Notebook: a two-helix face of a minibinder against a flavin reductase-like protein

The target is a flavin reductase-like domain-containing protein from Streptomyces. The binder is a 69-residue minibinder.

Target sequence: MTAPPDTARQQAPPADVYRAAMAQVPSCVSVVTTNTPVGPVGVTVSALLSLSLSPPALVVSLTSSGQTLPWIRRSGAFGVSVLGWEQRHLVERFATGPPQRRFDGVSHAFHLGQPLLASAPVRIVCALEAAREEWDHTLLTGRVLWCGHRPEAAGLLLHGRGRHPVPHHAAG

Starting binder sequence: MKKLTKKELKIIKEFIELFKKQVEETKKEGTDPETVKRHVEAFKEYQRRKLKGYSEEDQEKVKKLLDKL

Structure prediction before any mutation:
Amino acid sequence: MTAPPDTARQQAPPADVYRAAMAQVPSCVSVVTTNTPVGPVGVTVSALLSLSLSPPALVVSLTSSGQTLPWIRRSGAFGVSVLGWEQRHLVERFATGPPQRRFDGVSHAFHLGQPLLASAPVRIVCALEAAREEWDHTLLTGRVLWCGHRPEAAGLLLHGRGRHPVPHHAAG
Amino acid sequence: MKKLTKKELKIIKEFIELFKKQVEETKKEGTDPETVKRHVEAFKEYQRRKLKGYSEEDQEKVKKLLDKL
């Protein structure tokens, strides 16, 4: 048992090592949305944390440089649509697709004025409580104003480099 | 103290008008009145908080617009 080399103690792991490790953590994927005077906007996020039950509150993490965040800051509200298996094609659409075309042909409805993707297994409307910038991301704390779920929908799981269905009824 | 630009004020007015339409549609859909009330108060409080640090004149302009909600 010897002290590790000074360079190992002073440096973060390489980014690709960290990315590979985090890919082994199973996760959901969501689209965070808001309305604007010229139409809805939205972005794919992989970070969703249930923060509190009293009051009901959550956290999502958005890339700070994206176009959806400034609109959320202006509106003070946002939607969260947790994607199901049948919506797995929307992951890239809202991550890297042209922002002005993300909602083209994508079924959505408004609840409390916020756009939510139709058929998503979990849909949530939040008032924006706080936005905190951390390095290349911004954490949004949302107070839940409304939530709904579809228990029959198959879930979408990200694990490794793949997407996997989570059957609602198969084992249970 | 910061001062609202004409562009910033225009954007604020646009969001307030969008919110008014959203509230009316929410009411037409039969949403529980207490949920509508909490939604309106959350919006007003958030919009006022954004203006901390701006001139009192600018804060009052926006407060008058919000009071119509």

The site on the target combined a helical stretch (Trp71, Arg73, Arg74, Ser75), strand residues (Asn35, Ala77, Phe110, His111, Gln114, Ala127, Leu128, Glu129, Leu145) and loop residues (Thr36, Pro37, Gly76, Leu112, Gly113). It therefore offered greasy patches, positive charge and exposed backbone. In the starting model, the binder's helix 1 placed Phe15 and Leu18 near the target's Asn35 to Pro37 stretch, with Phe15 also reaching Trp71, Arg74 and Ser75. Helix 2 placed Thr35 and His39 by the target's Leu112, and Tyr46, Gln47, Arg49 and Lys50 along Arg73, Arg74 and Glu129.

Structures and effects alike were computed, each effect being read from a structure prediction model's own rating of the interface; nothing was measured. "The template" means the best design so far, and each design was compared with it.

1. The first design put tyrosine in place of Leu18 and arginine in place of Lys50. In the template, the binder's Leu18 packed against the target's Asn35, Thr36 and Pro37, while the Lys50 side chain hydrogen-bonded to the backbone of the target's Arg74. Applied to this binder, the pair was predicted to be strongly detrimental to binding the target, and the template stayed as it was. The model did not place this variant reliably, so its new contacts cannot be described. One possible reason is that tyrosine, larger than leucine and partly polar, suited the space at position 18 poorly.

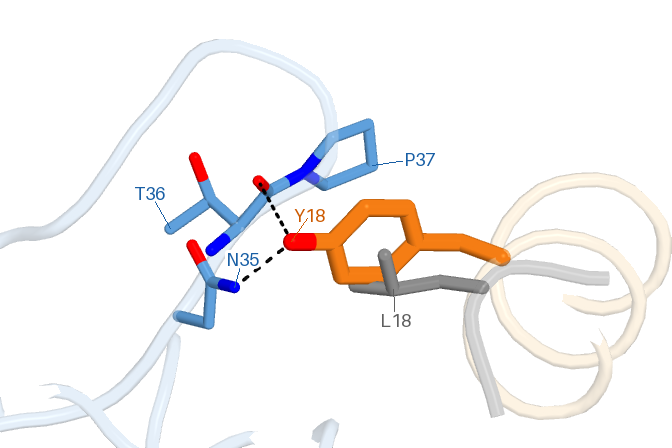
Tyrosine in place of the binder's Leu18, with the old side chain in gray, the new one in orange and the target's Asn35, Thr36 and Pro37 in blue. These views use one predicted model apiece and draw its polar contacts as dashes; the text counts only contacts that most of the models share.

2. The next design had two mutations on helix 2: isoleucine in place of Thr35 and phenylalanine in place of His39. Thr35 had packed on the target's Leu112. His39 had packed on the target's Leu112 and Leu145 and hydrogen-bonded to the backbone of Leu112. Carrying both mutations, the binder was probably a stronger binder than the template, and it became the new template. Ile35 and Phe39 both packed on the target's Leu112, though the hydrogen bond and the Leu145 contact were gone. Elsewhere, the binder's Ile11 now packed on the target's Arg74. The likely reason is that two nonpolar side chains suited the greasy surface of Leu112.

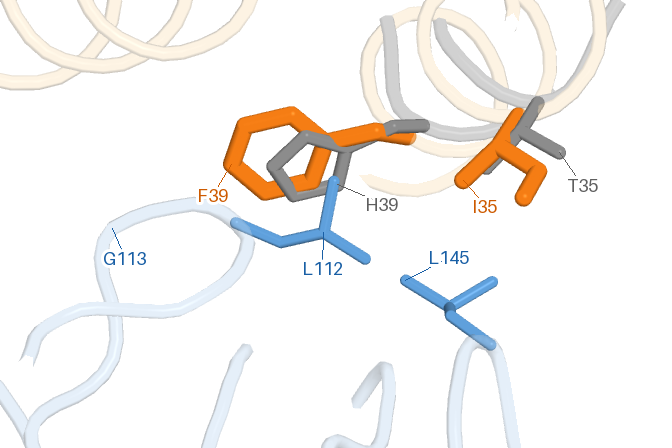
Isoleucine in place of Thr35 and phenylalanine in place of His39 on the binder, near the target's Leu112, Gly113 and Leu145.

3. Three helix 2 mutations came together: valine in place of Arg38, phenylalanine in place of Tyr46, and glutamate in place of Lys50. Arg38 had only grazed the target's Leu145. Tyr46 had packed on the target's Arg73, Gly76 and Leu128 and hydrogen-bonded to the backbone of Arg73, and Lys50 had hydrogen-bonded to the backbone of Arg74. When this design was modeled, the complex with the target was strongly destabilized, and the template was kept. Val38 still grazed Leu145, and Phe46 kept all of the tyrosine's packing but lost its hydrogen bond. Glu50 lost its hydrogen bond too and came only lightly near the target's Arg73. The two missing hydrogen bonds are the likeliest reason, since a negative charge beside an arginine should not have hurt by itself.

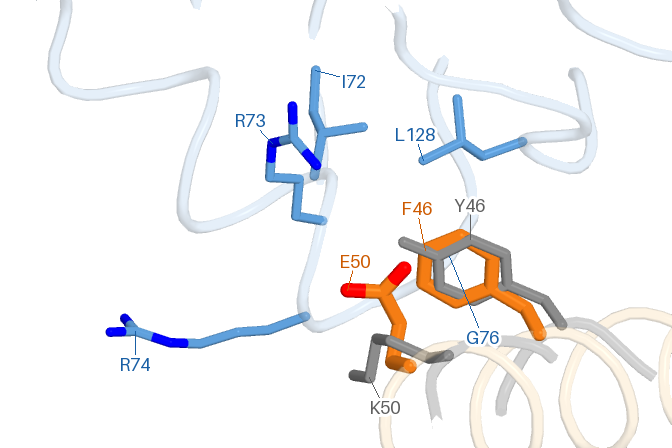
Phenylalanine in place of Tyr46 and glutamate in place of Lys50 on the binder, near the target's Ile72, Arg73, Arg74, Gly76 and Leu128.

4. This design had a single mutation, serine in place of Thr26, near the end of helix 1. The threonine had made only light contact with the target's Leu112 and Gly113. The serine variant's grip on the target was predicted to be tighter than before, and it became the new template. Ser26 touched the same two residues just as lightly, while the binder's Phe39 regained packing on the target's Leu145. Serine is smaller than threonine, which may have let the neighboring surfaces settle closer, but the direct contacts at position 26 do not explain the gain.

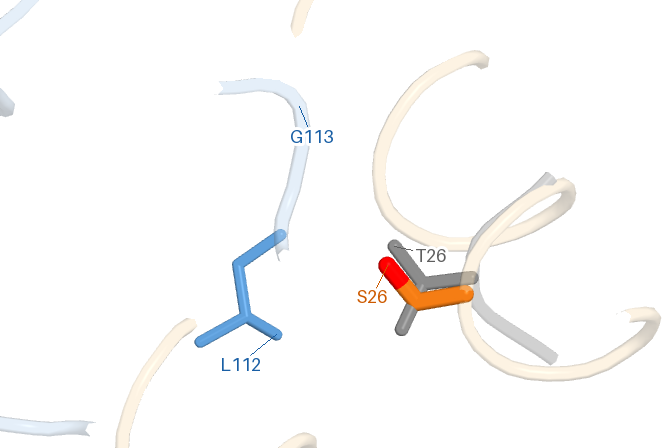
Serine in place of the binder's Thr26, near the target's Leu112 and Gly113.

5. Lysine in place of Phe15 was tested alone. The phenylalanine, midway along helix 1, had packed on five target residues: Thr36, Pro37, Trp71, Arg74 and Ser75. Carrying the lysine, the binder was expected to attach to the target far less firmly, and the template was unchanged. No trustworthy placement came out of the model, so no new contacts can be given. The likely reason is the loss of a broad aromatic side chain from a spot where it met the target's Pro37 and Trp71.

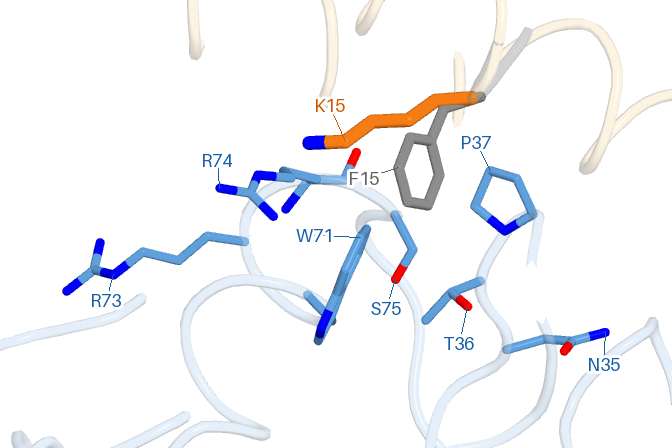
Lysine in place of the binder's Phe15, laid onto the earlier design's pose, near the target's Asn35, Thr36, Pro37, Trp71, Arg73, Arg74 and Ser75.

6. Three mutations were combined: arginine in place of Phe19, glutamine in place of Glu29, and lysine in place of Glu56. Phe19 and Glu56 had no steady contact with the target, and Glu29 only brushed the target's Phe110. The binder bearing all three was predicted to engage the target more tightly than the template did, and it became the new template. The Arg19 side chain hydrogen-bonded to the backbone of the target's Ser75, and the Gln29 side chain to the backbone of Phe110. Lys56 still touched nothing steadily, and Leu18 no longer packed on the target's Pro37. The two new hydrogen bonds are a plausible reason, but the mutations were not separated, so none can be credited alone.

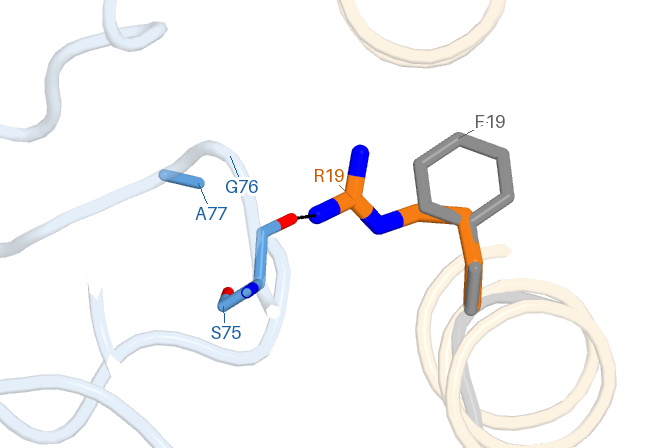
Arginine in place of the binder's Phe19, near the target's Ser75, Gly76 and Ala77.

7. Serine in place of Gln22 was the only mutation here. The Gln22 side chain, on helix 1, had packed on the target's Gly113 and hydrogen-bonded to its backbone. Applied to this binder, the serine was predicted to be neutral for binding the target, so the template stayed. Ser22 made only light contact with the target's Leu112 and Gly113, and the hydrogen bond was lost, while the binder's Glu14 now packed on the target's Pro37. The glutamine's hydrogen bond apparently contributed little to the predicted binding.

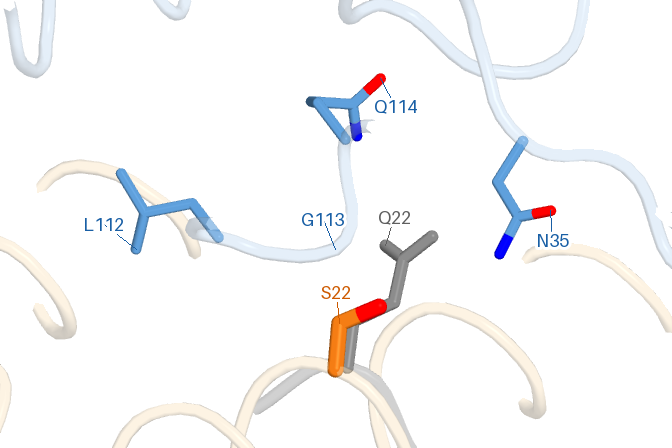
Serine in place of the binder's Gln22, near the target's Asn35, Leu112, Gly113 and Gln114.

8. Tyrosine in place of Lys50 was likewise tested alone. In the current template, the Lys50 side chain hydrogen-bonded to the backbone of the target's Arg73. Carrying the tyrosine, the binder was probably a much weaker binder than the template, which was retained. Tyr50 barely met the target's Arg74. The hydrogen bonds from Gln29 to the Phe110 backbone and from Tyr46 to the Arg73 backbone also disappeared, though Glu14 gained packing on Pro37. The loss of three hydrogen bonds, one of them at the mutated position, is the likely reason.

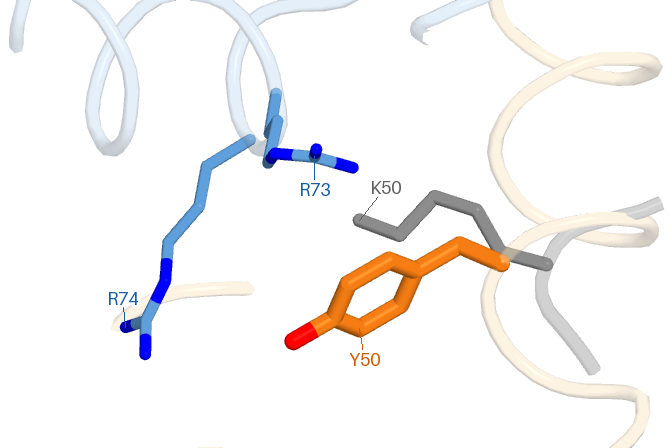
Tyrosine in place of the binder's Lys50, near the target's Arg73 and Arg74.

9. This design joined lysine in place of Arg19 with leucine in place of Phe39. Arg19 had hydrogen-bonded to the backbone of the target's Ser75, and Phe39 had packed on the target's Leu112 and Leu145. When the pair was modeled, the complex with the target was strongly destabilized, and the template did not change. Lys19 found no steady contact. Leu39 kept Leu112 but lost Leu145, and Gln29 lost its hydrogen bond to the Phe110 backbone, while Leu18 regained packing on Pro37. Leucine's smaller, non-aromatic side chain may have covered the greasy patch less well, but the two mutations cannot be told apart here.

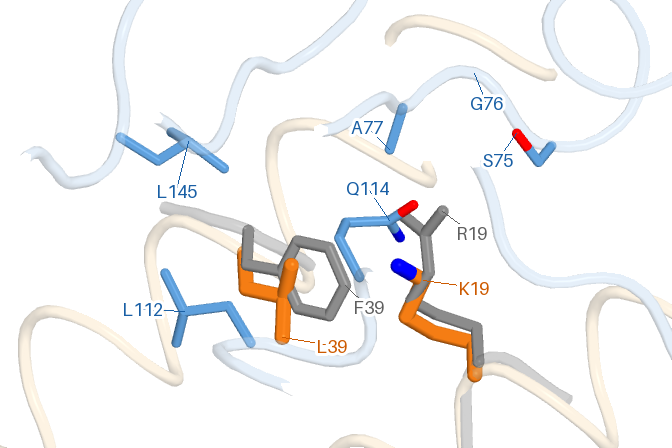
Leucine in place of Phe39 and lysine in place of Arg19 on the binder, near the target's Ser75, Gly76, Ala77, Leu112, Gln114 and Leu145.

10. Three helix 2 mutations followed: threonine in place of Ile35, glycine in place of Ala42, and histidine in place of Arg49. Ile35 had packed on the target's Leu112, Ala42 had lightly touched Ala127, and the Arg49 side chain had hydrogen-bonded to the backbone of Glu129. This variant's grip on the target was predicted to be looser than before, and the template was kept. Thr35 still packed on Leu112, but Gly42 and His49 had no steady contact. The lost hydrogen bond to Glu129 is the clearest candidate for the reason, though the mutations were not isolated.

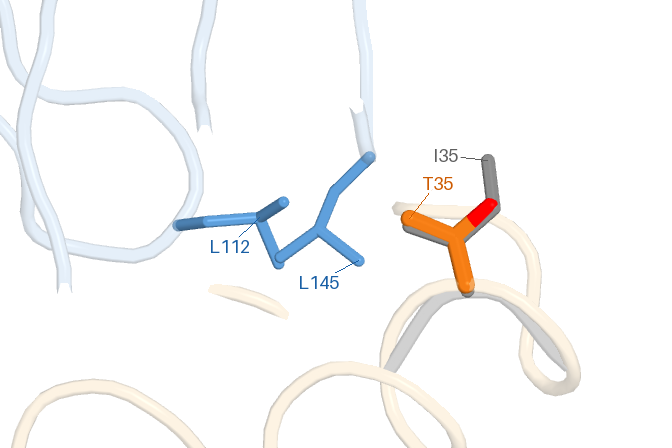
Threonine in place of the binder's Ile35, near the target's Leu112 and Leu145.

11. Leucine in place of Phe39, threonine in place of Phe43 and tyrosine in place of Arg49 were tried together. Phe39 had packed on the target's Leu112 and Leu145, Phe43 had skimmed Arg74 and Ser75, and Arg49 had hydrogen-bonded to the Glu129 backbone. Carrying these mutations, the binder was expected to attach to the target far less firmly, and the template stood. The modeled placement was too uncertain to read contacts from. Removing two aromatic side chains from the same face of helix 2 may be part of the reason.

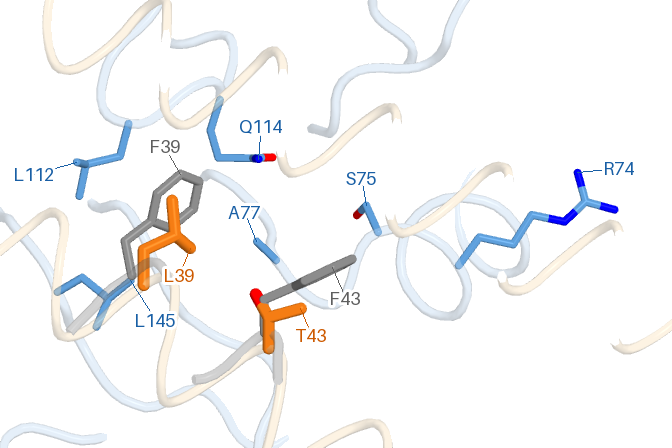
Leucine in place of Phe39 and threonine in place of Phe43 on the binder, near the target's Arg74, Ser75, Ala77, Leu112, Gln114 and Leu145.

12. On helix 1, aspartate in place of Glu14 was paired with glutamine in place of Arg19. Glu14 had only touched the edge of the target's Pro37, and Arg19 had hydrogen-bonded to the backbone of Ser75. The binder bearing both was predicted to engage the target as tightly as the template did, so the template was left alone. Asp14 packed on Pro37, as did Leu18, while Gln19 had no steady contact. The binder's Gln22 exchanged its hydrogen bond to the Gly113 backbone for one to the target's Asn35. Gains and losses may simply have balanced.

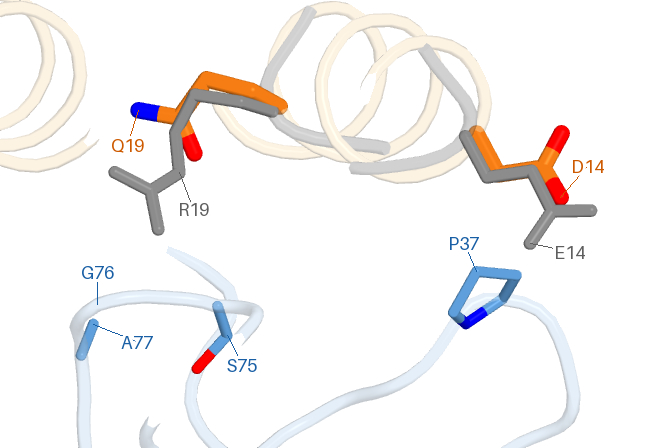
Glutamine in place of Arg19 and aspartate in place of Glu14 on the binder, near the target's Pro37, Ser75, Gly76 and Ala77.

13. This design carried isoleucine in place of Gln22, methionine in place of Phe39 and arginine in place of Tyr46. Gln22 had packed on and hydrogen-bonded to the target's Gly113, and Phe39 had packed on Leu112 and Leu145. Tyr46 had packed on Arg73, Gly76 and Leu128, with a hydrogen bond to the Arg73 backbone. Applied to this binder, the set was predicted to be strongly detrimental to binding the target, and the template was unchanged. Its placement was not dependable enough to describe new contacts. One likely factor is the loss of tyrosine's combined ring and hydroxyl at position 46, but three mutations were mixed.

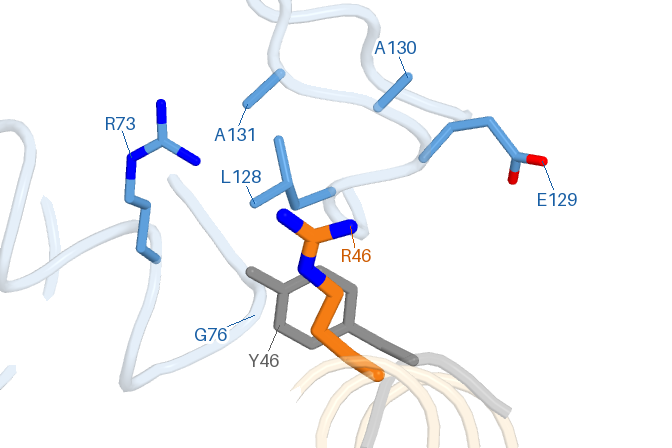
Arginine in place of the binder's Tyr46, near the target's Arg73, Gly76, Leu128, Glu129, Ala130 and Ala131.

14. Valine in place of Ser26 was combined with leucine in place of Gln29. Ser26 had lightly touched the target's Leu112 and Gly113, and the Gln29 side chain had hydrogen-bonded to the backbone of Phe110. Carrying both, the binder was probably a much weaker binder than the template, which was retained. Val26 now packed on Leu112 and Leu18 on Pro37, but Leu29 had no steady contact. Leucine's side chain cannot hydrogen-bond, so the loss at position 29 is a plausible reason, although the valine may have contributed.

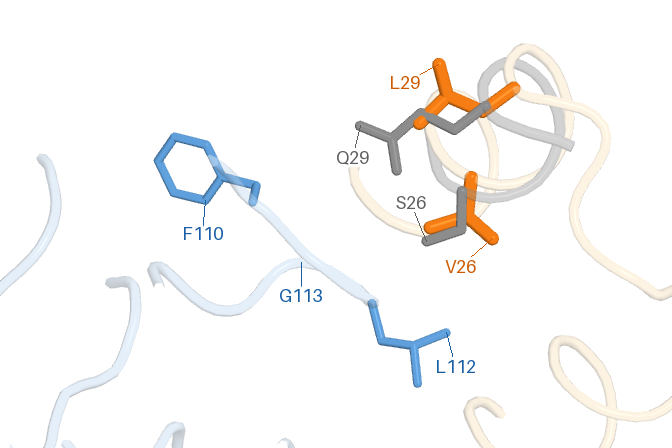
Valine in place of Ser26 and leucine in place of Gln29 on the binder, near the target's Phe110, Leu112 and Gly113.

15. Three helix 1 mutations came together: glutamine in place of Leu18, leucine in place of Arg19, and leucine in place of Gln22. Leu18 had packed on the target's Asn35 and Thr36, Arg19 had hydrogen-bonded to the Ser75 backbone, and Gln22 had packed on and hydrogen-bonded to Gly113. When this design was modeled, the complex with the target was strongly destabilized, and the template was kept. Gln18 hydrogen-bonded to the Thr36 backbone, Leu19 touched nothing steadily, and Leu22 packed on Leu112. Ile11, Glu14 and Phe39 gained packing on the target's Trp71, Pro37 and Ala77, respectively, but Gln29 and Lys50 lost their hydrogen bonds. Overall, four hydrogen bonds were lost for one gained, which probably outweighed the added packing.

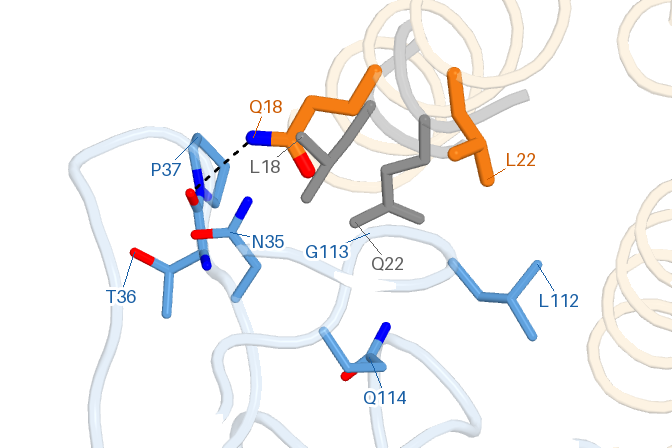
Leucine in place of Gln22 and glutamine in place of Leu18 on the binder, near the target's Asn35, Thr36, Pro37, Leu112, Gly113 and Gln114.

16. Glutamine in place of Phe15, methionine in place of Tyr46 and lysine in place of Arg49 were tested as a set. Phe15 had packed on the target's Thr36, Pro37, Trp71, Arg74 and Ser75. Tyr46 had packed on Arg73, Gly76 and Leu128 and hydrogen-bonded to the Arg73 backbone, and Arg49 had hydrogen-bonded to the Glu129 backbone. This variant's grip on the target was predicted to be looser than before, and the template remained. Gln15 packed only on Arg74, Met46 made light contacts from Arg73 to Gly76, and Lys49 had none that were steady. Ile35 gained Leu145, but Leu18 lost Asn35, and the hydrogen bonds from Gln22 and Gln47 were gone. The loss of two aromatic side chains probably mattered, though the shares cannot be divided.

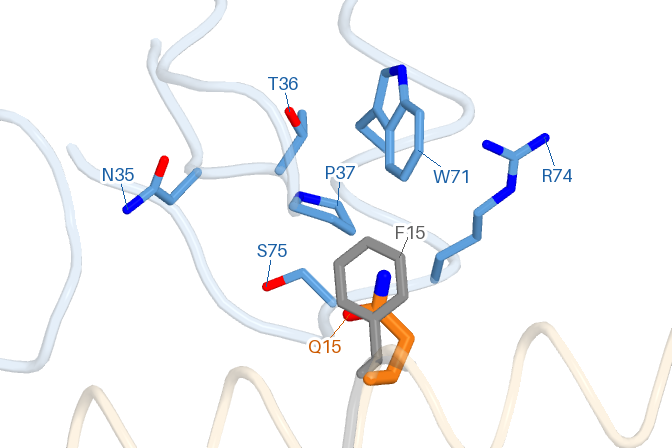
Glutamine in place of the binder's Phe15, near the target's Asn35, Thr36, Pro37, Trp71, Arg74 and Ser75.

The best design overall was the template set in paragraph 6. It carried Ile35, Phe39, Ser26, Arg19, Gln29 and Lys56, and it was predicted to bind far better than the starting binder, with a confidently modeled interface.

Final binder sequence: MKKLTKKELKIIKEFIELRKKQVEESKKQGTDPEIVKRFVEAFKEYQRRKLKGYSKEDQEKVKKLLDKL

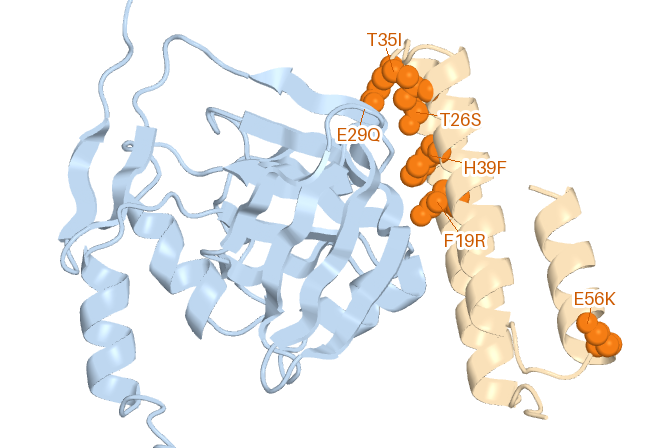
The whole final complex, with the target in pale blue, the binder in pale orange and the side chains that differ from the start as orange spheres.

What this target wants from a binder, as far as the predictions favor it, is an aromatic and nonpolar core edged by side chains that hydrogen-bond to exposed backbone. The clearest positions are 15 and 50, where single mutations were very costly. Position 15 favored phenylalanine against the target's Pro37 and Trp71, and position 50 favored lysine reaching the backbone of Arg73 or Arg74.

At position 39, phenylalanine was favored over histidine, leucine and methionine, and at position 46 tyrosine was favored over phenylalanine, arginine and methionine. Leucine at 18, isoleucine at 35 and arginine at 49 also looked worth keeping. All of these replacements were tested in combinations, so this advice is less certain.

At the edge of the site, serine was favored over threonine at position 26, and glutamine at 29 looked useful for reaching the Phe110 backbone. Position 22 tolerated serine, and position 19 tolerated glutamine alongside Asp14, so their hydrogen bonds seem less critical. The predictions advise against giving up the aromatic side chains at 15, 39 and 46, replacing Lys50, or trading the polar edge for greasy side chains, as the designs with leucine at 29 or at 19 and 22 did.